# Fitting a helical minibinder to the strands of CbiX

An exposed β-sheet poses an awkward chemical problem: hydrophobic side chains that favor burial lie among polar groups that need partners once water is displaced. The site here, on the cobalamin biosynthesis protein CbiX from an unclassified Streptomyces, mixed leucines and isoleucine with serines, histidines and backbone groups. All structures and outcomes below came from computer prediction, not from experiment.

The target, possibly a single domain of the protein: MRLTLVAFASPDRAARPWLEPDYVADLLYGAARPEELVEHVSASCGPGHVIVGFHTRHAPTDTGVTAILTGLVERALSTRPELAAWSVPAKAL

The starting minibinder, 64 residues in three helices: HSEFEELFEKFKELYKKLIKILEGIDSEEERVKLIEYVNKELNKNPSTPREHYEALQKIVKELQ

Each mutant was compared with the template, the best design up to that point. Substitutions always refer to the binder.

## The strands and their flanking loops

In Phe11→Leu + Lys40→Glu, the first-helix phenylalanine had rested on target Leu3, while the second-helix lysine had no lasting contact. The modelled interaction was about unchanged. Neither new residue held a contact, but binder Phe8 reached target Met1 and binder Ile19 reached target Ser44, perhaps compensating.

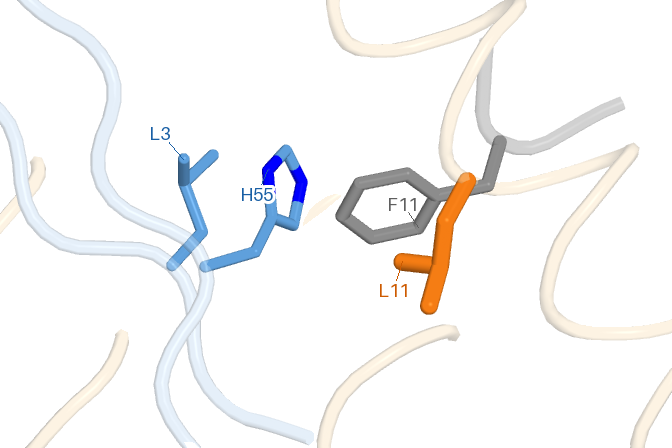
Phe11→Leu near target Leu3 and His55, with the old side chain gray, the new one orange and target residues blue. Throughout, dashed lines are the polar contacts of just the one model drawn; the text counts only contacts that most of the models share.

Asn43→Tyr replaced a second-helix amide that had hydrogen-bonded to target Arg2. Modelled strength stayed similar. Tyrosine still lay against that arginine and bonded to the backbone of target Leu3, apparently trading one polar contact for another.

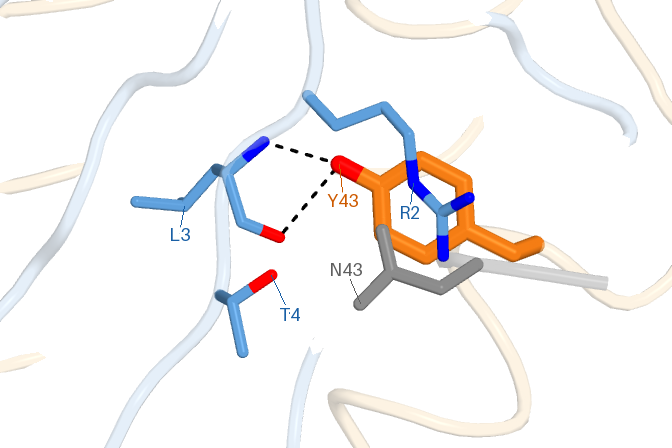
Asn43→Tyr beside target Arg2, Leu3 and Thr4.

Glu36→Trp + Pro46→Tyr changed an unengaged second-helix glutamate and a loop proline that lay on target Pro60. This made little difference to the modelled interaction. Tryptophan met target Lys91, but tyrosine only grazed target Pro60, so gains and losses may have cancelled.

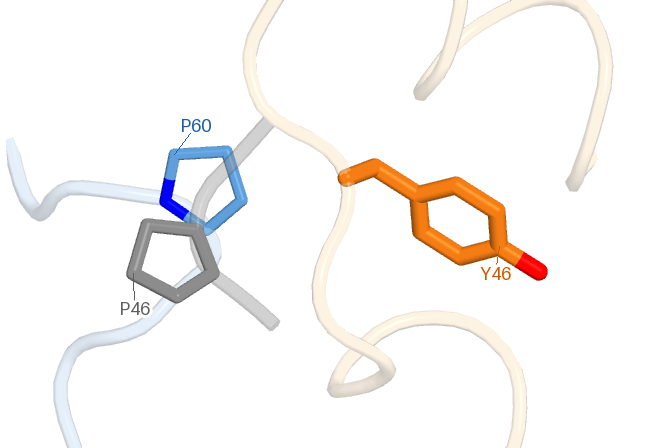
Pro46→Tyr near target Pro60, with the old binder overlaid on the new pose.

Val32→Leu + Asn39→Tyr altered two second-helix residues: valine had touched target Pro89, and asparagine had hydrogen-bonded to the backbone of target Leu5. The modelled interaction became far weaker, and no reliable pose emerged. Replacing a compact backbone partner with a bulky ring was a plausible cause, though the leucine could also have contributed.

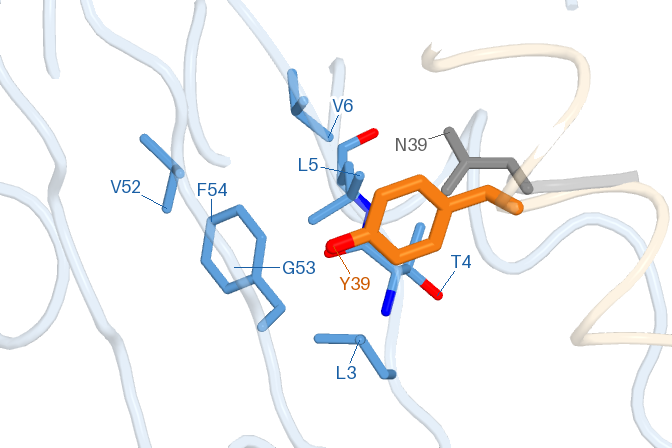
Asn39→Tyr overlaid on the earlier pose, near target Thr4, Leu5 and Phe54.

With Leu42→Phe + Asn43→Phe, rings replaced the residues contacting target Leu3 and Arg2, respectively. Modelled strength fell sharply, leaving the binder's placement uncertain. Since binder position 43 had accepted tyrosine, crowding at 42 or the lack of a hydrogen-bonding group at 43 seemed possible explanations.

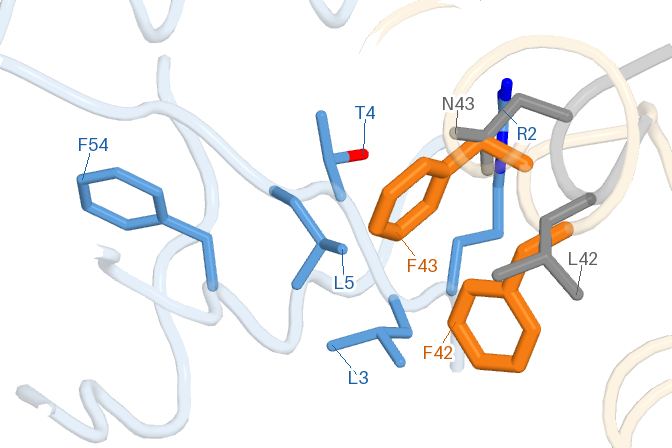
Leu42→Phe + Asn43→Phe overlaid on the earlier pose, near target Arg2, Leu3 and Phe54.

Tyr15→Ile removed a first-helix ring spanning target Leu3, Ser42 and Gly53. The modelled interaction held steady. Isoleucine kept only the leucine contact, while binder Lys12 found target His40 and binder Ile19 found target Ser42, suggesting that neighbors could make up for a smaller side chain.

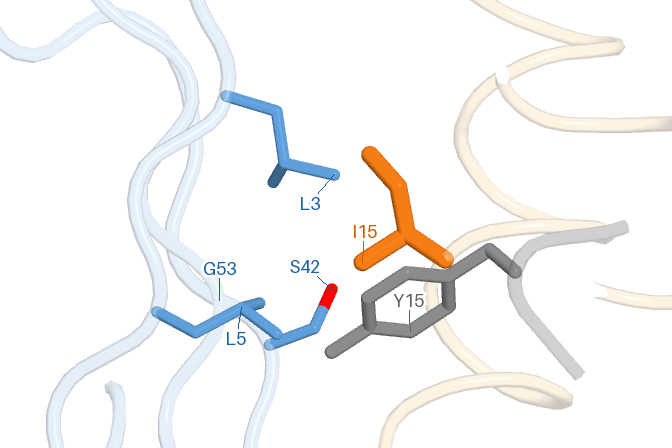
Tyr15→Ile among target Leu3, Leu5, Ser42 and Gly53.

Pro46→Val changed only the loop residue lying on target Pro60. No appreciable change in modelled strength followed. Valine scarcely reached that proline, so this contact probably contributed little.

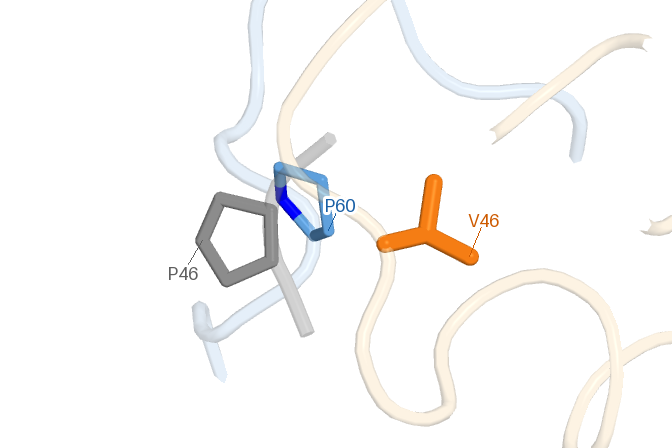
Pro46→Val near target Pro60, with the old binder overlaid on the new pose.

## The second and third helices

His52→Lys replaced a third-helix residue that touched target Arg2 and Leu3 and hydrogen-bonded to the latter's backbone. The modelled interaction grew stronger, and this mutant became the template. Lysine kept both neighbors without the bond, and the binder shifted, bringing its Phe8 onto target His40 and His55 and its Phe11 onto target His55. A flexible side chain may have allowed this better seating of the first helix.

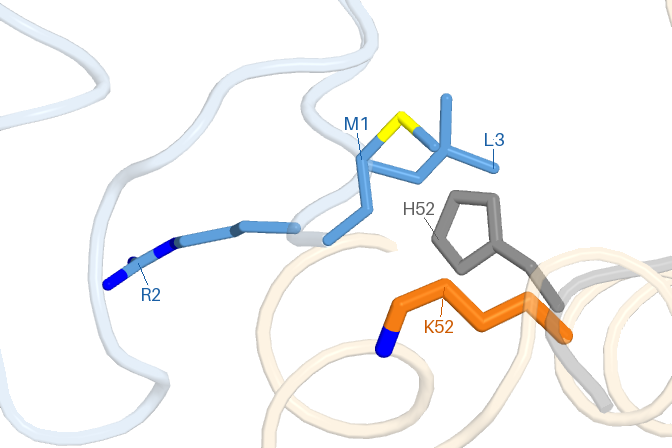
His52→Lys near target Met1, Arg2 and Leu3, with the old binder overlaid on the new pose.

Glu28→Gln neutralized a second-helix residue resting on target Pro89. The result was a weaker modelled interaction. Glutamine retained that contact, but the binder moved and its Phe8 and Phe11 left the target histidines. The local contacts did not explain why.

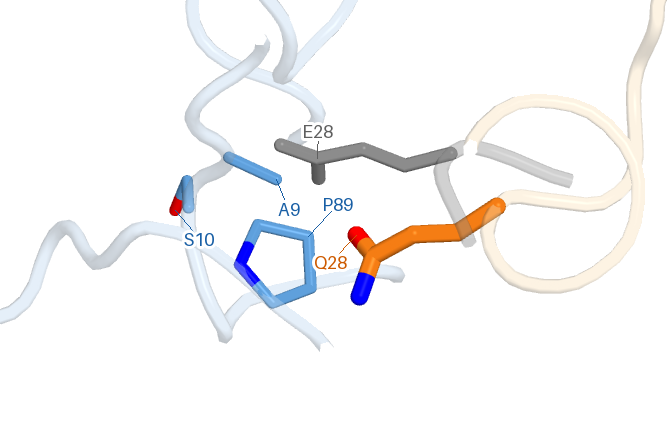
Glu28→Gln near target Ala9, Ser10 and Pro89, with the old binder overlaid on the new pose.

Arg31→Met removed a second-helix positive charge close to target Arg13. Modelled strength remained comparable. Methionine only brushed target His49 and Pro89, so any relief from repulsion was apparently small or offset.

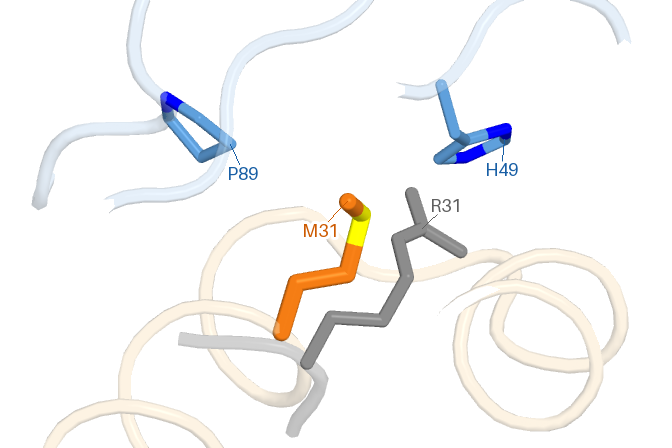
Arg31→Met near target His49 and Pro89.

## The first helix and the adjoining rim

Phe11→Leu + Lys52→His removed the ring on target Leu3 and His55 and replaced the lysine beside target Arg2 and Leu3. The modelled interaction weakened greatly. Histidine regained its backbone bond, but leucine found no stable partner, and binder Lys12 left target Ser42 and Ser44 as the pose moved. Undoing the earlier gain probably explained part of the loss.

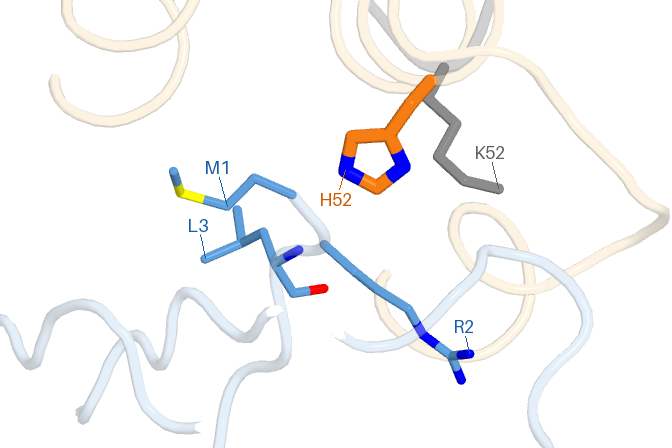
Lys52→His near target Met1, Arg2 and Leu3, with the old binder overlaid on the new pose.

Phe8→Trp enlarged the first-helix ring lying against target His40 and His55. This weakened the modelled interaction. Tryptophan kept only the latter contact and the binder shifted, suggesting that the larger ring fitted this histidine pair poorly.

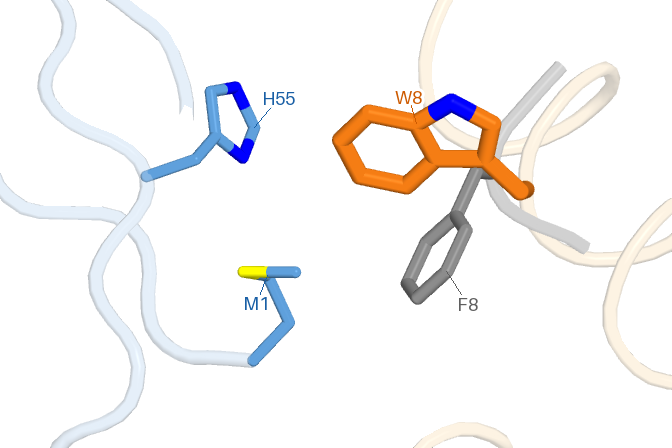
Phe8→Trp near target Met1 and His55, with the old binder overlaid on the new pose.

Phe11→Arg put a charge where the ring had covered target Leu3 and His55. Again the modelled interaction was weaker. Arginine made no persistent contact, and binder Phe8 lost both target histidines. A charged group probably suited this partly hydrophobic patch badly.

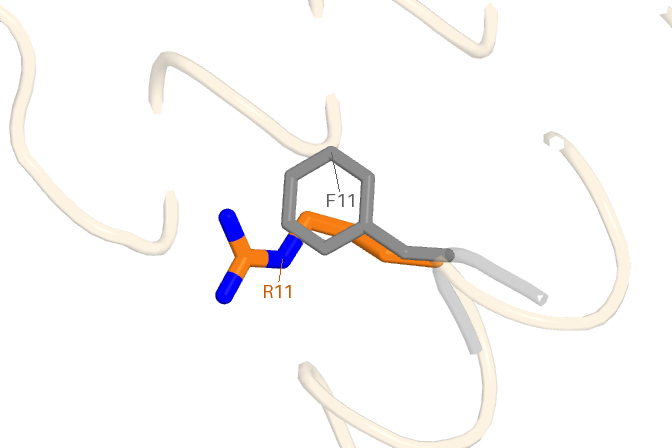
Phe11→Arg, with the old binder overlaid on the new pose and no target residue close enough to draw.

Glu29→Asn changed a second-helix residue with no regular target partner. Modelled strength declined. Asparagine just reached target Ala92, while binder Phe8 and Phe11 slipped off the target histidines. Lost negative charge or asparagine's poorer helix propensity might have mattered, but the contacts offered no direct explanation.

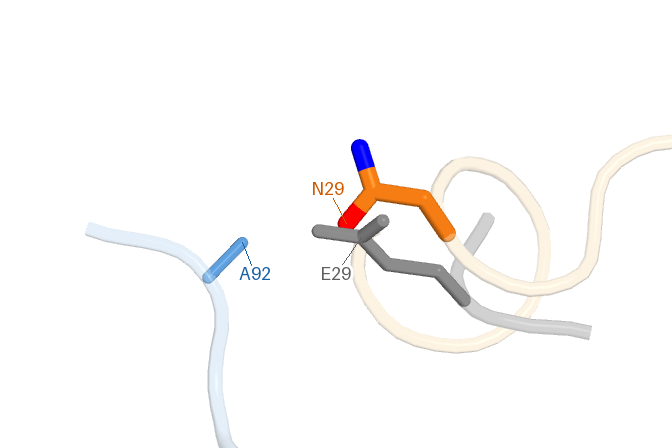
Glu29→Asn near target Ala92, with the old binder overlaid on the new pose.

In Ile19→Leu + Glu28→Val, the first-helix isoleucine had covered target Ser44, Cys45, Gly46 and Ile51, and the glutamate had touched target Pro89. A much weaker modelled interaction resulted. Leucine retained only target Ser44 and Ile51, and valine hardly reached the proline. Reduced packing or the missing charge could have been responsible.

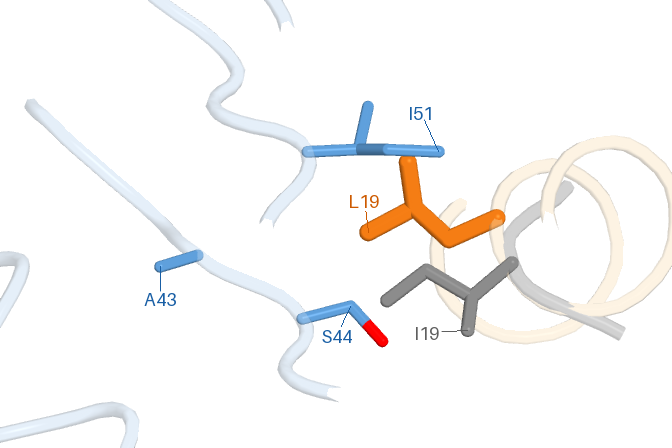
Ile19→Leu near target Ala43, Ser44 and Ile51, with the old binder overlaid on the new pose.

Phe11→Tyr added a hydroxyl to the ring on target Leu3 and His55. The modelled interaction was essentially as strong as before. Tyrosine hydrogen-bonded to target His55, perhaps offsetting binder Phe8's departure from the target histidines as the pose moved.

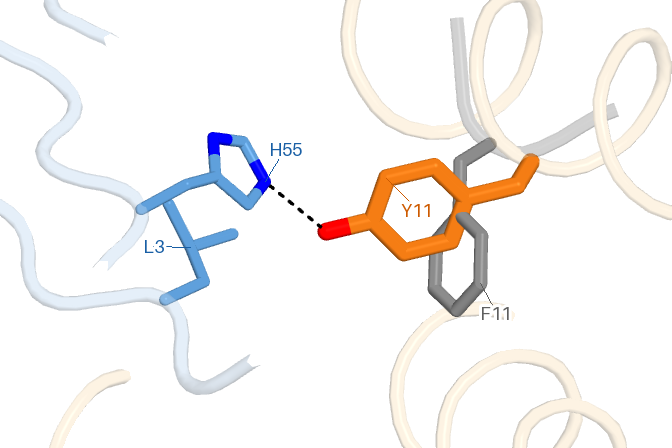
Phe11→Tyr near target Leu3 and His55, with the old binder overlaid on the new pose.

Tyr15→Val + Lys33→Glu changed a ring that now spanned target Leu5, Ser42, Ile51 and Gly53, along with an unengaged second-helix lysine. Modelled strength dropped steeply. Valine touched only target Leu3, glutamate met target Lys91, and binder Lys12 lost target Ser42 and Ser44. Packing may have been lost without adequate replacement, though the charge reversal was not tested separately.

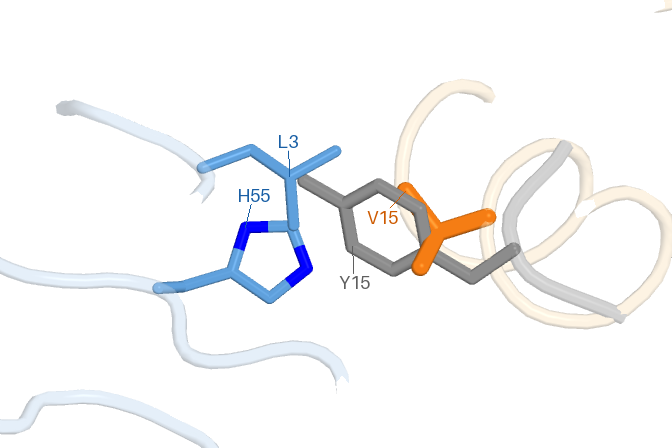
Tyr15→Val near target Leu3 and His55, with the old binder overlaid on the new pose.

Phe4→Tyr + Tyr15→Thr paired a change at an unengaged first-helix position with removal of that same broadly packed ring. The modelled interaction strengthened, making this mutant the template. In a shifted pose, threonine touched target Leu3 and hydrogen-bonded to target His55, while binder Tyr4, Phe8 and Phe11 gathered on target Met1. Threonine resembles valine in size but offers a hydroxyl, which may have helped, although neither substitution could be credited alone.

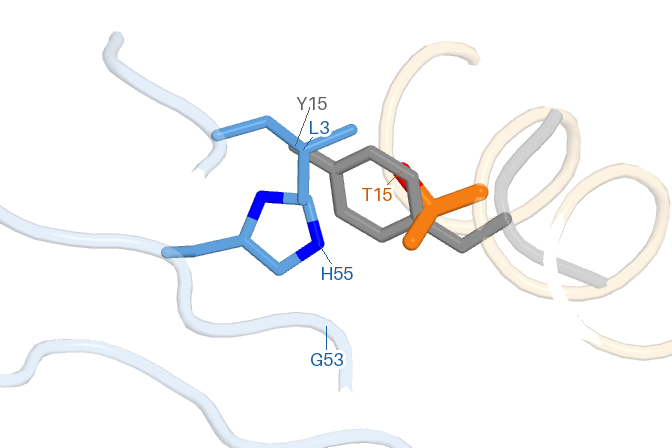
Tyr15→Thr near target Leu3, Gly53 and His55, with the old binder overlaid on the new pose.

## The assembled interface

The best design carried Phe4→Tyr + Tyr15→Thr + His52→Lys. Its modelled interaction was far stronger than that of the starting design, and its interface was predicted with confidence.

Final sequence: HSEYEELFEKFKELTKKLIKILEGIDSEEERVKLIEYVNKELNKNPSTPREKYEALQKIVKELQ

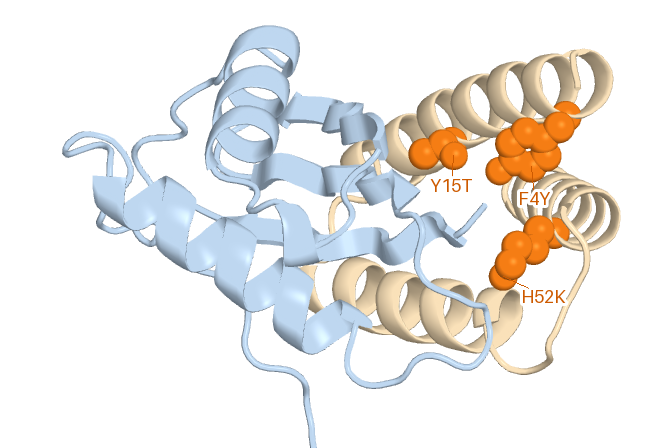
The final complex, with the target pale blue, the binder pale orange and side chains that differ from the start shown as orange spheres.

The predictions favored an aromatic first helix against target Met1, Leu3 and His55: phenylalanine at binder position 8, phenylalanine or tyrosine at 11, and tyrosine at 4 paired with a small, hydrogen-bonding threonine at 15. They preferred lysine to histidine at binder position 52, which ended up against target Met1.

Further along, binder Ile19, Leu22, Ile35, Val38 and Leu42 supplied aliphatic cover for target Ile51, Leu5 and Leu3, while binder Asn39 and Asn43 hydrogen-bonded to the target's Leu5 backbone and Arg2. Most of these positions were never varied alone, so their roles rested mainly on modelled contacts.

The predictions argued against tryptophan at binder position 8, arginine at 11, and neutral amides in place of binder Glu28 or Glu29. They also disfavored enlarging binder positions 32 and 39 together, or placing phenylalanines at both 42 and 43. Overall, they favored closely fitted hydrophobic side chains over the strands, with compact polar partners for the target's exposed backbone and His55.